Q: The target is the DUF3077 domain-containing protein from Rhizobium: MNQLRLRVAIASRWRISPANCGDVFAAPNQRCQSMTDNTTADTDNEQQRLADLAEIGDVDLSQFVPGTFGCHEAMHTASLMLDMTDDHLLQHPAILADPEFYRLAGNVHEALFALYQAIGEKHLAD

The starting minibinder is: SKEMLISILEEMLRHAKKEYRRLKRRLDAMPKSDKDRPDIEAKIEEAEESIEKYERRLDRARRA

The two are predicted to dock like this:
């Protein structure tokens, strides 16, 4: 079993758009879904990100880049979520008792840890 | 500020150590023949490298 793929479990539920490729004739080696490889999952996620960005409106984003107090707030939020996951979710008897719940909670923890590390490394680099 | 840098490094170190301990418990529970042991061992090595990096940076920040 490949534990490195646990990090993808959360991201893979973002792959809701199957092969809605328009021109299949072009692809002997294709998947004309060439737009659907990693691109569909990335495209769906990017579209959602841009929609969420538009929803927040007139926020000055320069106050939230790595190295700022705004980015530190996000980093600290991720740290709190890691602690909640470690101390409560992963130790909860209901989660521990069910292999599927524990697997899913482990995926959440792995993704949160990766997010926290990514924010922190960029924040400290500046 | 020096104090902020130290606080951030201490928090990152705490989480890296928690991850290291979690991975060690997982490896200790795995059968010796488990095909996934090398993957977990690699993650443990990454955690050790992070801990060493953060400890070195923390030492430098405290001496400054």
């Amino acid at each position: 079993m490949n534990q490195l793929r646990l990090r993808v479990a959360i991201a893979s539920r973002w792959r809701i758009s199957p092969a809605n490729c328009g021109d299949v004739f072009a692809a002997p080696n294709q998947r004309c879904q060439s737009m659907t490889d990693n691109t569909t999952a990335d495209t769906d996620n990017e579209q959602q990100r841009l929609a969420d960005l538009a929803e927040i409106g007139d926020v000055d984003l320069s106050q939230f880049v790595p190295g700022t107090f705004g980015c530190h707030e996000a980093m600290h939020t991720a740290s709190l979520m890691l602690d909640m996951t470690d101390d409560h979710l992963l130790q909860h008897p209901a989660i521990l008792a069910d292999p599927e719940f524990y697997r899913l909670a482990g995926n959440v923890h792995e993704a949160l840890f990766a997010l926290y590390q990514a924010i922190g490394e960029k924040h400290l680099a500046d | 500020s020096k104090e902020m840098l130290i606080s951030i490094l201490e928090e990152m170190l705490r989480h890296a150590k928690k991850e290291y301990r979690r991975l060690k418990r997982r490896l200790d529970a795995m059968p010796k023949s488990d095909k996934d042991r090398p993957d977990i061992e690699a993650k443990i090595e990454e955690a050790e490298e992070s801990i060493e990096k953060y400890e070195r940076r923390l030492d430098r920040a405290r001496r400054a």

A: All structures and outcomes here come from computational predictions of the interface, not from measurements.

Q: What does the binder mutation R57->H do in the first round?

A: It is predicted to be harmless. R57, on the binder's second helix, hydrogen bonds to the backbone of target L124, whereas the shorter histidine makes no lasting contact. A new hydrogen bond from binder S50 to target Q117 may compensate. The starting design remains the reference, the best so far against which each round is compared.

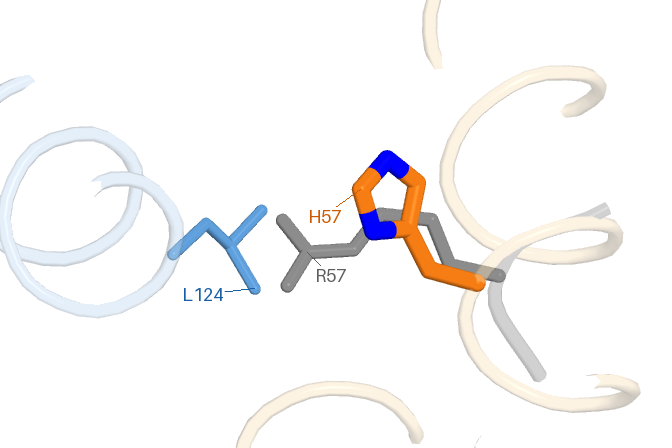
R57->H beside target L124, with the old side chain in gray, the new one in orange and target residues in blue. The close-ups each come from a single predicted structure, whose polar contacts are dashed; some don't hold up in repeat predictions, and the text doesn't count them.

Q: What about R22->S, on the first helix?

A: It ranks better and becomes the reference. The arginine rests against target H109, and serine gives up that contact. However, binder E19 now hydrogen bonds to H109, and binder H15 packs against target F113. Removing the long side chain may let its neighbors settle closer.

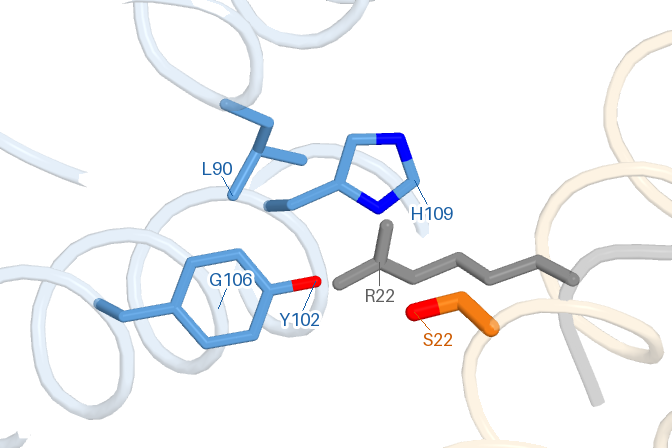
R22->S with target L90, Y102, G106 and H109.

Q: How does I8->D + M12->Y + Y54->F fare?

A: This is a better predicted binder, and all three mutations carry forward. On the first helix, I8 lies against target H72, M75 and L124, while D8 hydrogen bonds to target H72 and H123. Y12 keeps methionine's contacts with target M75, Y116 and G120 and extends to Q117 and L124. On the second helix, F54 loses tyrosine's hydrogen bonds to target Q117 and E121 but packs against E121 and L124.

The binder also shifts, losing the contacts just gained by H15 and E19, while its E46 forms a salt bridge with target R13. This round alone cannot assign credit to any one mutation.

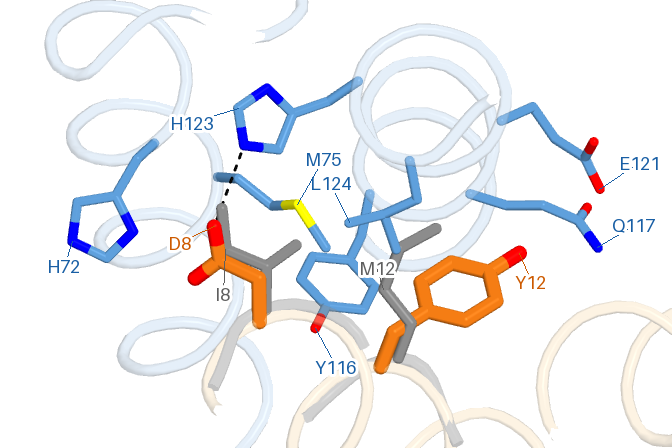
M12->Y and I8->D, with the old binder laid onto the new pose, near target H72, M75, Y116 and H123.

Q: What happens with D8->R?

A: It is predicted to destabilize the complex greatly. Arginine still hydrogen bonds to target H72 and leans on H76, but the bond to H123 disappears and the binder moves. A short hydrogen-bond acceptor probably fits between H72 and H123 better than a long, positive donor.

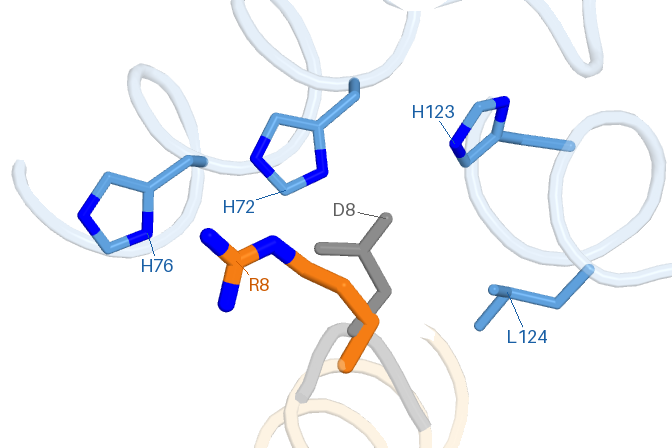
D8->R among target H72, H76, H123 and L124.

Q: And K43->R, on the second helix?

A: The ranking hardly moves, so the reference stays. Lysine only grazes target S17 and E110, whereas arginine forms a salt bridge with E110. The bridge from binder E46 to target R13 is lost, so one ion pair may simply replace another.

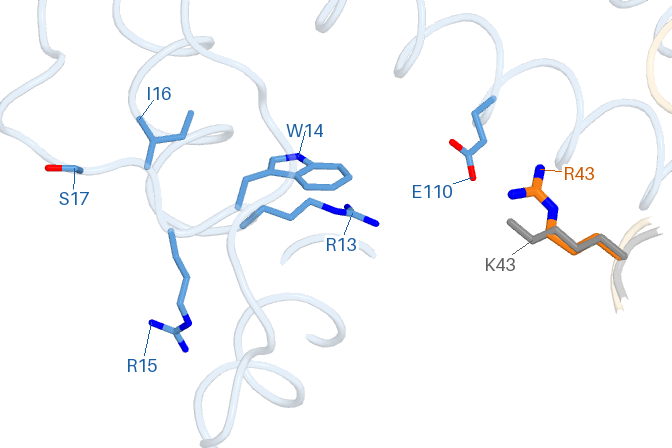
K43->R near target R13, S17 and E110.

Q: What comes of Y12->K + A42->S + K43->R?

A: The combination ranks far worse. K12 keeps some of tyrosine's packing and hydrogen bonds to target Q117, but no longer covers G120. Binder position 42 makes no stable contact either way, and R43 now sits beside the like-charged target R13. Since K43->R alone changes little, the likeliest cause is a charge replacing the ring in a largely nonpolar site, though that is not isolated.

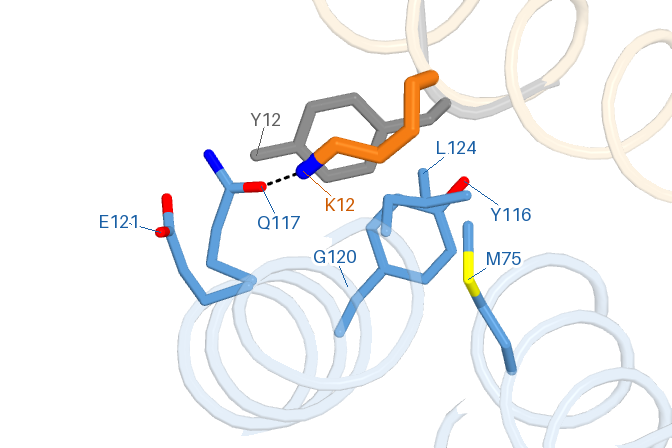
Y12->K with target M75, Y116, Q117, G120 and L124.

Q: Does E19->S change anything?

A: It is predicted to be harmless but brings no gain, and is not kept. Glutamate and serine both touch target F113, suggesting that this first-helix position needs neither length nor charge.

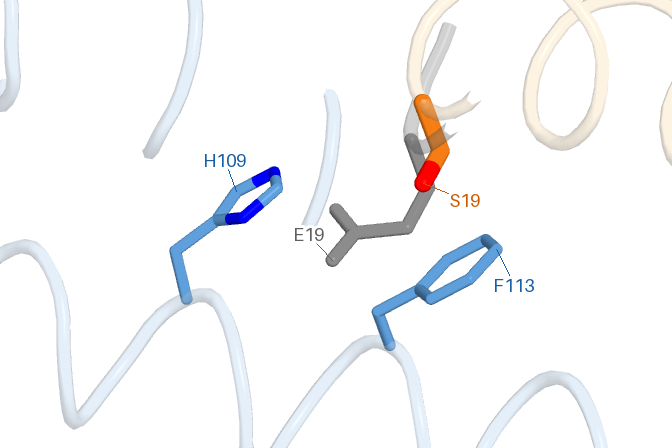
E19->S beside target H109 and F113.

Q: What about reverting with F54->Y?

A: That ranks about level with the reference, which keeps F54. Tyrosine still packs against target L124, although its contact with E121 goes, as does the salt bridge from binder K53 to E121. Either ring seems acceptable, so the earlier gain probably owes more to positions 8 and 12.

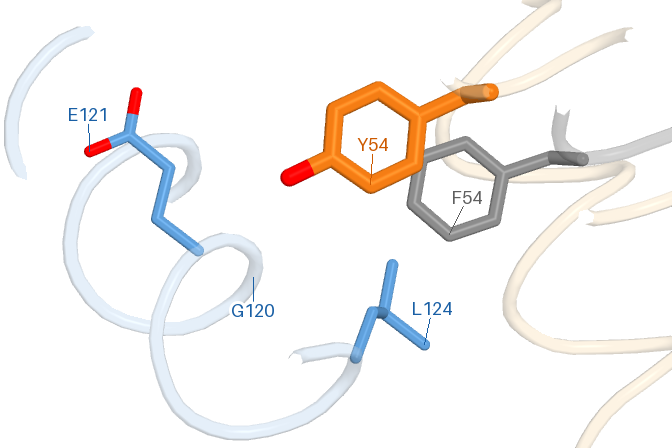
F54->Y with target G120, E121 and L124.

Q: How does E11->Y turn out?

A: It gives a poorer predicted binder. E11, on the first helix, hydrogen bonds to target H76 and S79. Tyrosine merely rests against H76, and the binder shifts. This polar patch appears to favor a carboxylate over a bulky ring.

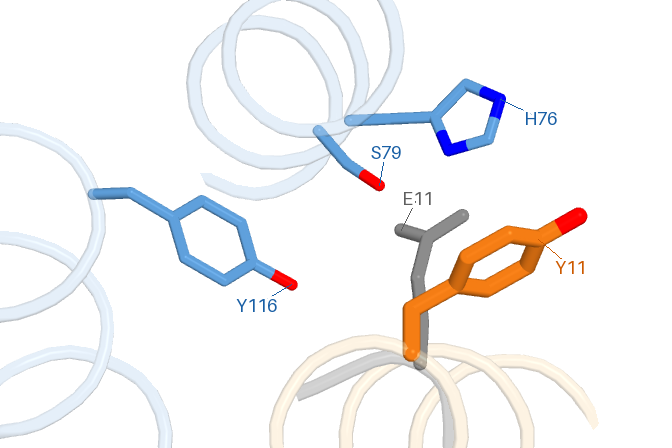
E11->Y near target H76, S79 and Y116.

Q: What is the effect of D8->P + E46->Y + F54->E?

A: Together they are predicted to be very harmful. Proline touches target L124 but loses the hydrogen bonds to H72 and H123, and may distort the first helix. On the second helix, Y46 gives up glutamate's contacts with target R13 and W14. E54 loses the ring's packing on target E121 and L124, and could be repelled by E121. The damage cannot be divided among the three.

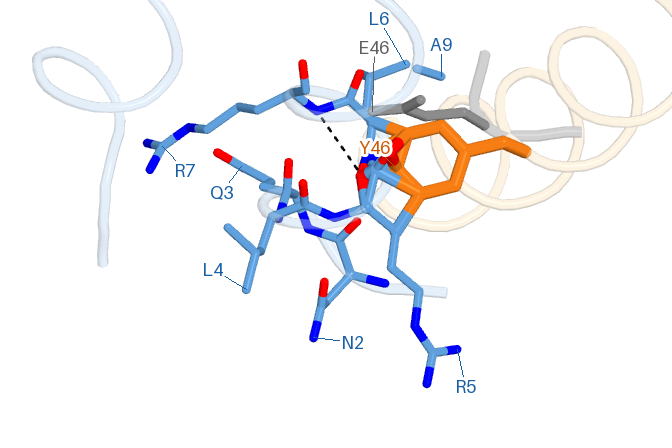
E46->Y near the target's N-terminal residues, including L4, R5, L6 and R7.

Q: And Y12->V + E46->L + R57->M?

A: This design ranks worse. Valine keeps contact with target M75, Y116 and L124 but falls short of Q117 and G120. L46 makes no lasting contact, and M57 trades arginine's salt bridge with target D126 for packing on L124. An underfilled site at position 12 is plausible, but the lost ion pairs may also contribute.

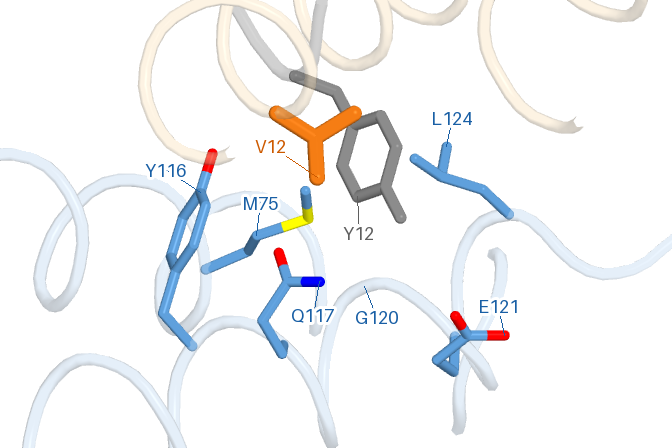
Y12->V with target M75, Y116, Q117, G120 and L124.

Q: What does K43->F do?

A: It is predicted to be neutral and is not adopted. Where lysine hardly reaches the target, phenylalanine packs against target L4, R7 and V8, while binder E46 loses its salt bridge. Lysine, arginine and phenylalanine rank alike here, so these peripheral contacts seem to matter little.

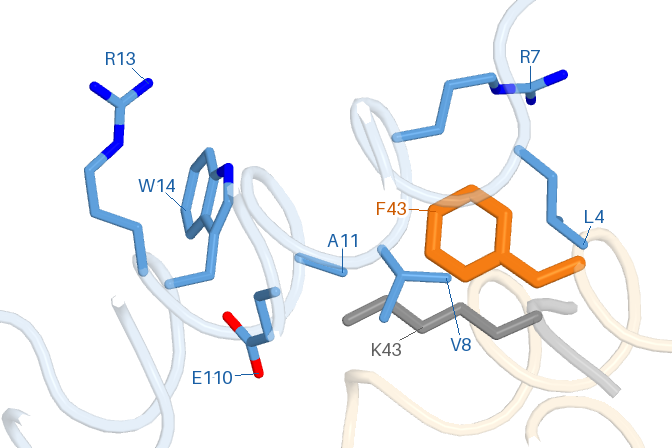
K43->F near target L4, R7, V8 and E110.

Q: How about H15->K + E46->R + K53->T?

A: The set is predicted to destabilize the complex. K15, on the first helix, retains histidine's contacts with target S79, L82 and Y116 and adds a salt bridge to D83. Yet binder R14 loses its own bridge to D83, and binder E11 loses its hydrogen bond to target H76. R46 and T53 give up salt bridges to target R13 and E121, respectively. The new ion pair apparently fails to offset these losses, though no single mutation can be blamed.

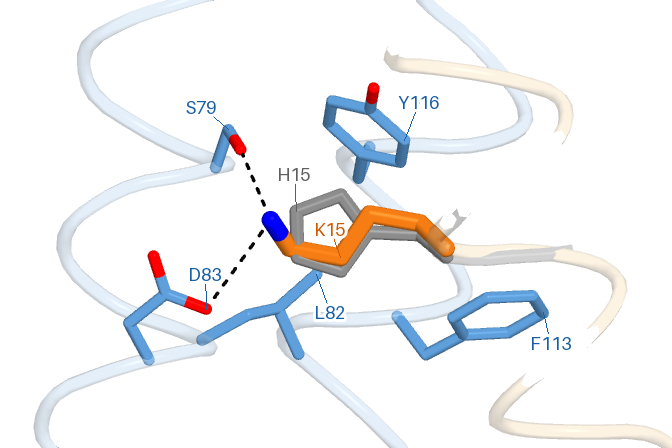
H15->K with target S79, L82, D83 and Y116.

Q: What happens with D8->G?

A: It is a poorer predicted binder. Glycine only brushes target M75 and L124, loses the hydrogen bonds to H72 and H123, and tends to loosen a helix. With arginine also ranking below aspartate, bridging those histidines looks important.

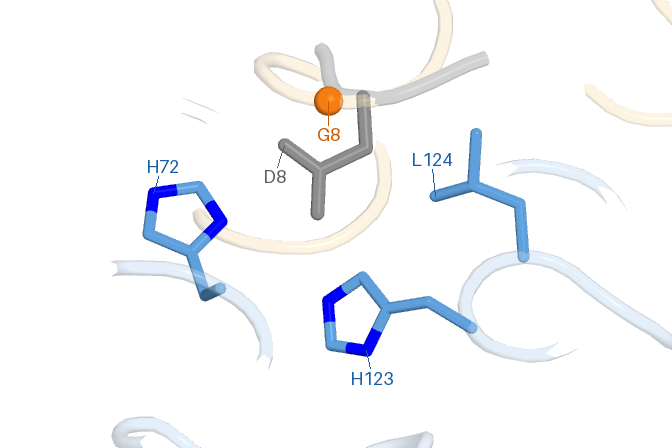
D8->G beside target H72, H123 and L124.

Q: And Y12->F?

A: It is predicted to be harmless, with no advantage, so Y12 stays. Phenylalanine packs against the same target residues and keeps the backbone hydrogen bond with target Y116. The ring appears to do the work, with the hydroxyl dispensable.

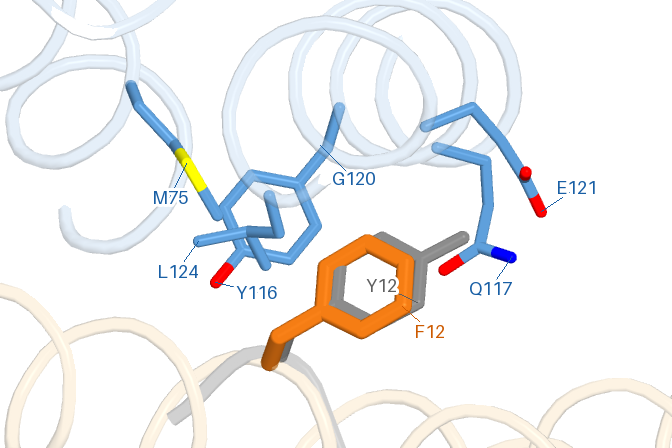
Y12->F with target M75, Y116, Q117, G120 and L124.

Q: What about L5->R?

A: It is predicted to be helpful and becomes the reference. Leucine, near the start of the first helix, scarcely reaches target L124. Arginine packs against it, hydrogen bonds to the backbone of target L124 and A125, and forms a salt bridge with D126. A long, positive side chain likely suits the exposed carbonyls and negative charge of the target's tail. The bridge from binder E46 to target R13 disappears again, suggesting it is not essential.

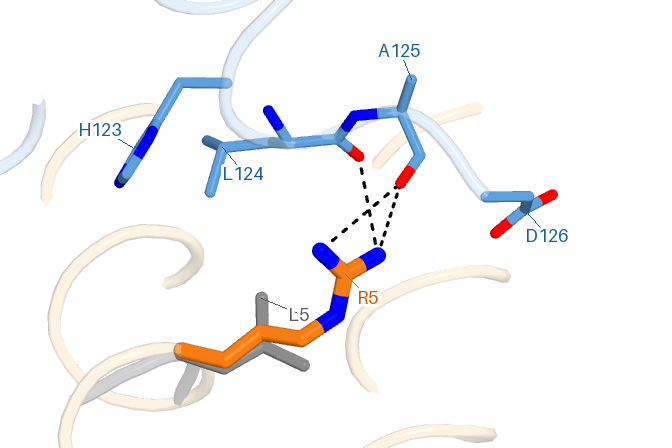
L5->R with target H123, L124, A125 and D126.

Q: Which design is best overall?

A: The one carrying L5->R + I8->D + M12->Y + R22->S + Y54->F. It ranks far better than the start, and its interface is predicted with confidence: SKEMRISDLEEYLRHAKKEYRSLKRRLDAMPKSDKDRPDIEAKIEEAEESIEKFERRLDRARRA

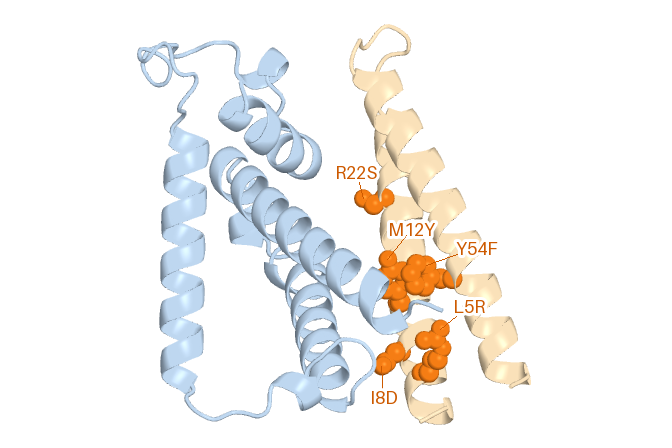
The whole final complex, with the target in pale blue, the binder in pale orange and side chains that differ from the start as orange spheres.

Q: What does this target want from a binder?

A: The predictions favor an interface carried mainly by the binder's first helix. They favor arginine at position 5 for the target's acidic tail, aspartate at 8 for target H72 and H123, and glutamate at 11 for target H76 and S79. At 12, either tyrosine or phenylalanine covers the surface around target M75, Y116, G120 and L124. Serine is preferred to arginine at 22, and either ring serves at 54 against target L124.

Binder H15 packs on target L82 and Y116, while binder R14, K18, K53, R57 and R60 pair with the target's acidic residues, although their individual value is less certain. Positions 19 and 43 appear tolerant.

The predictions disfavor arginine or glycine at 8 and tyrosine at 11. Proline at 8, lysine or valine at 12 and glutamate at 54 also look risky, though those appear only alongside other mutations.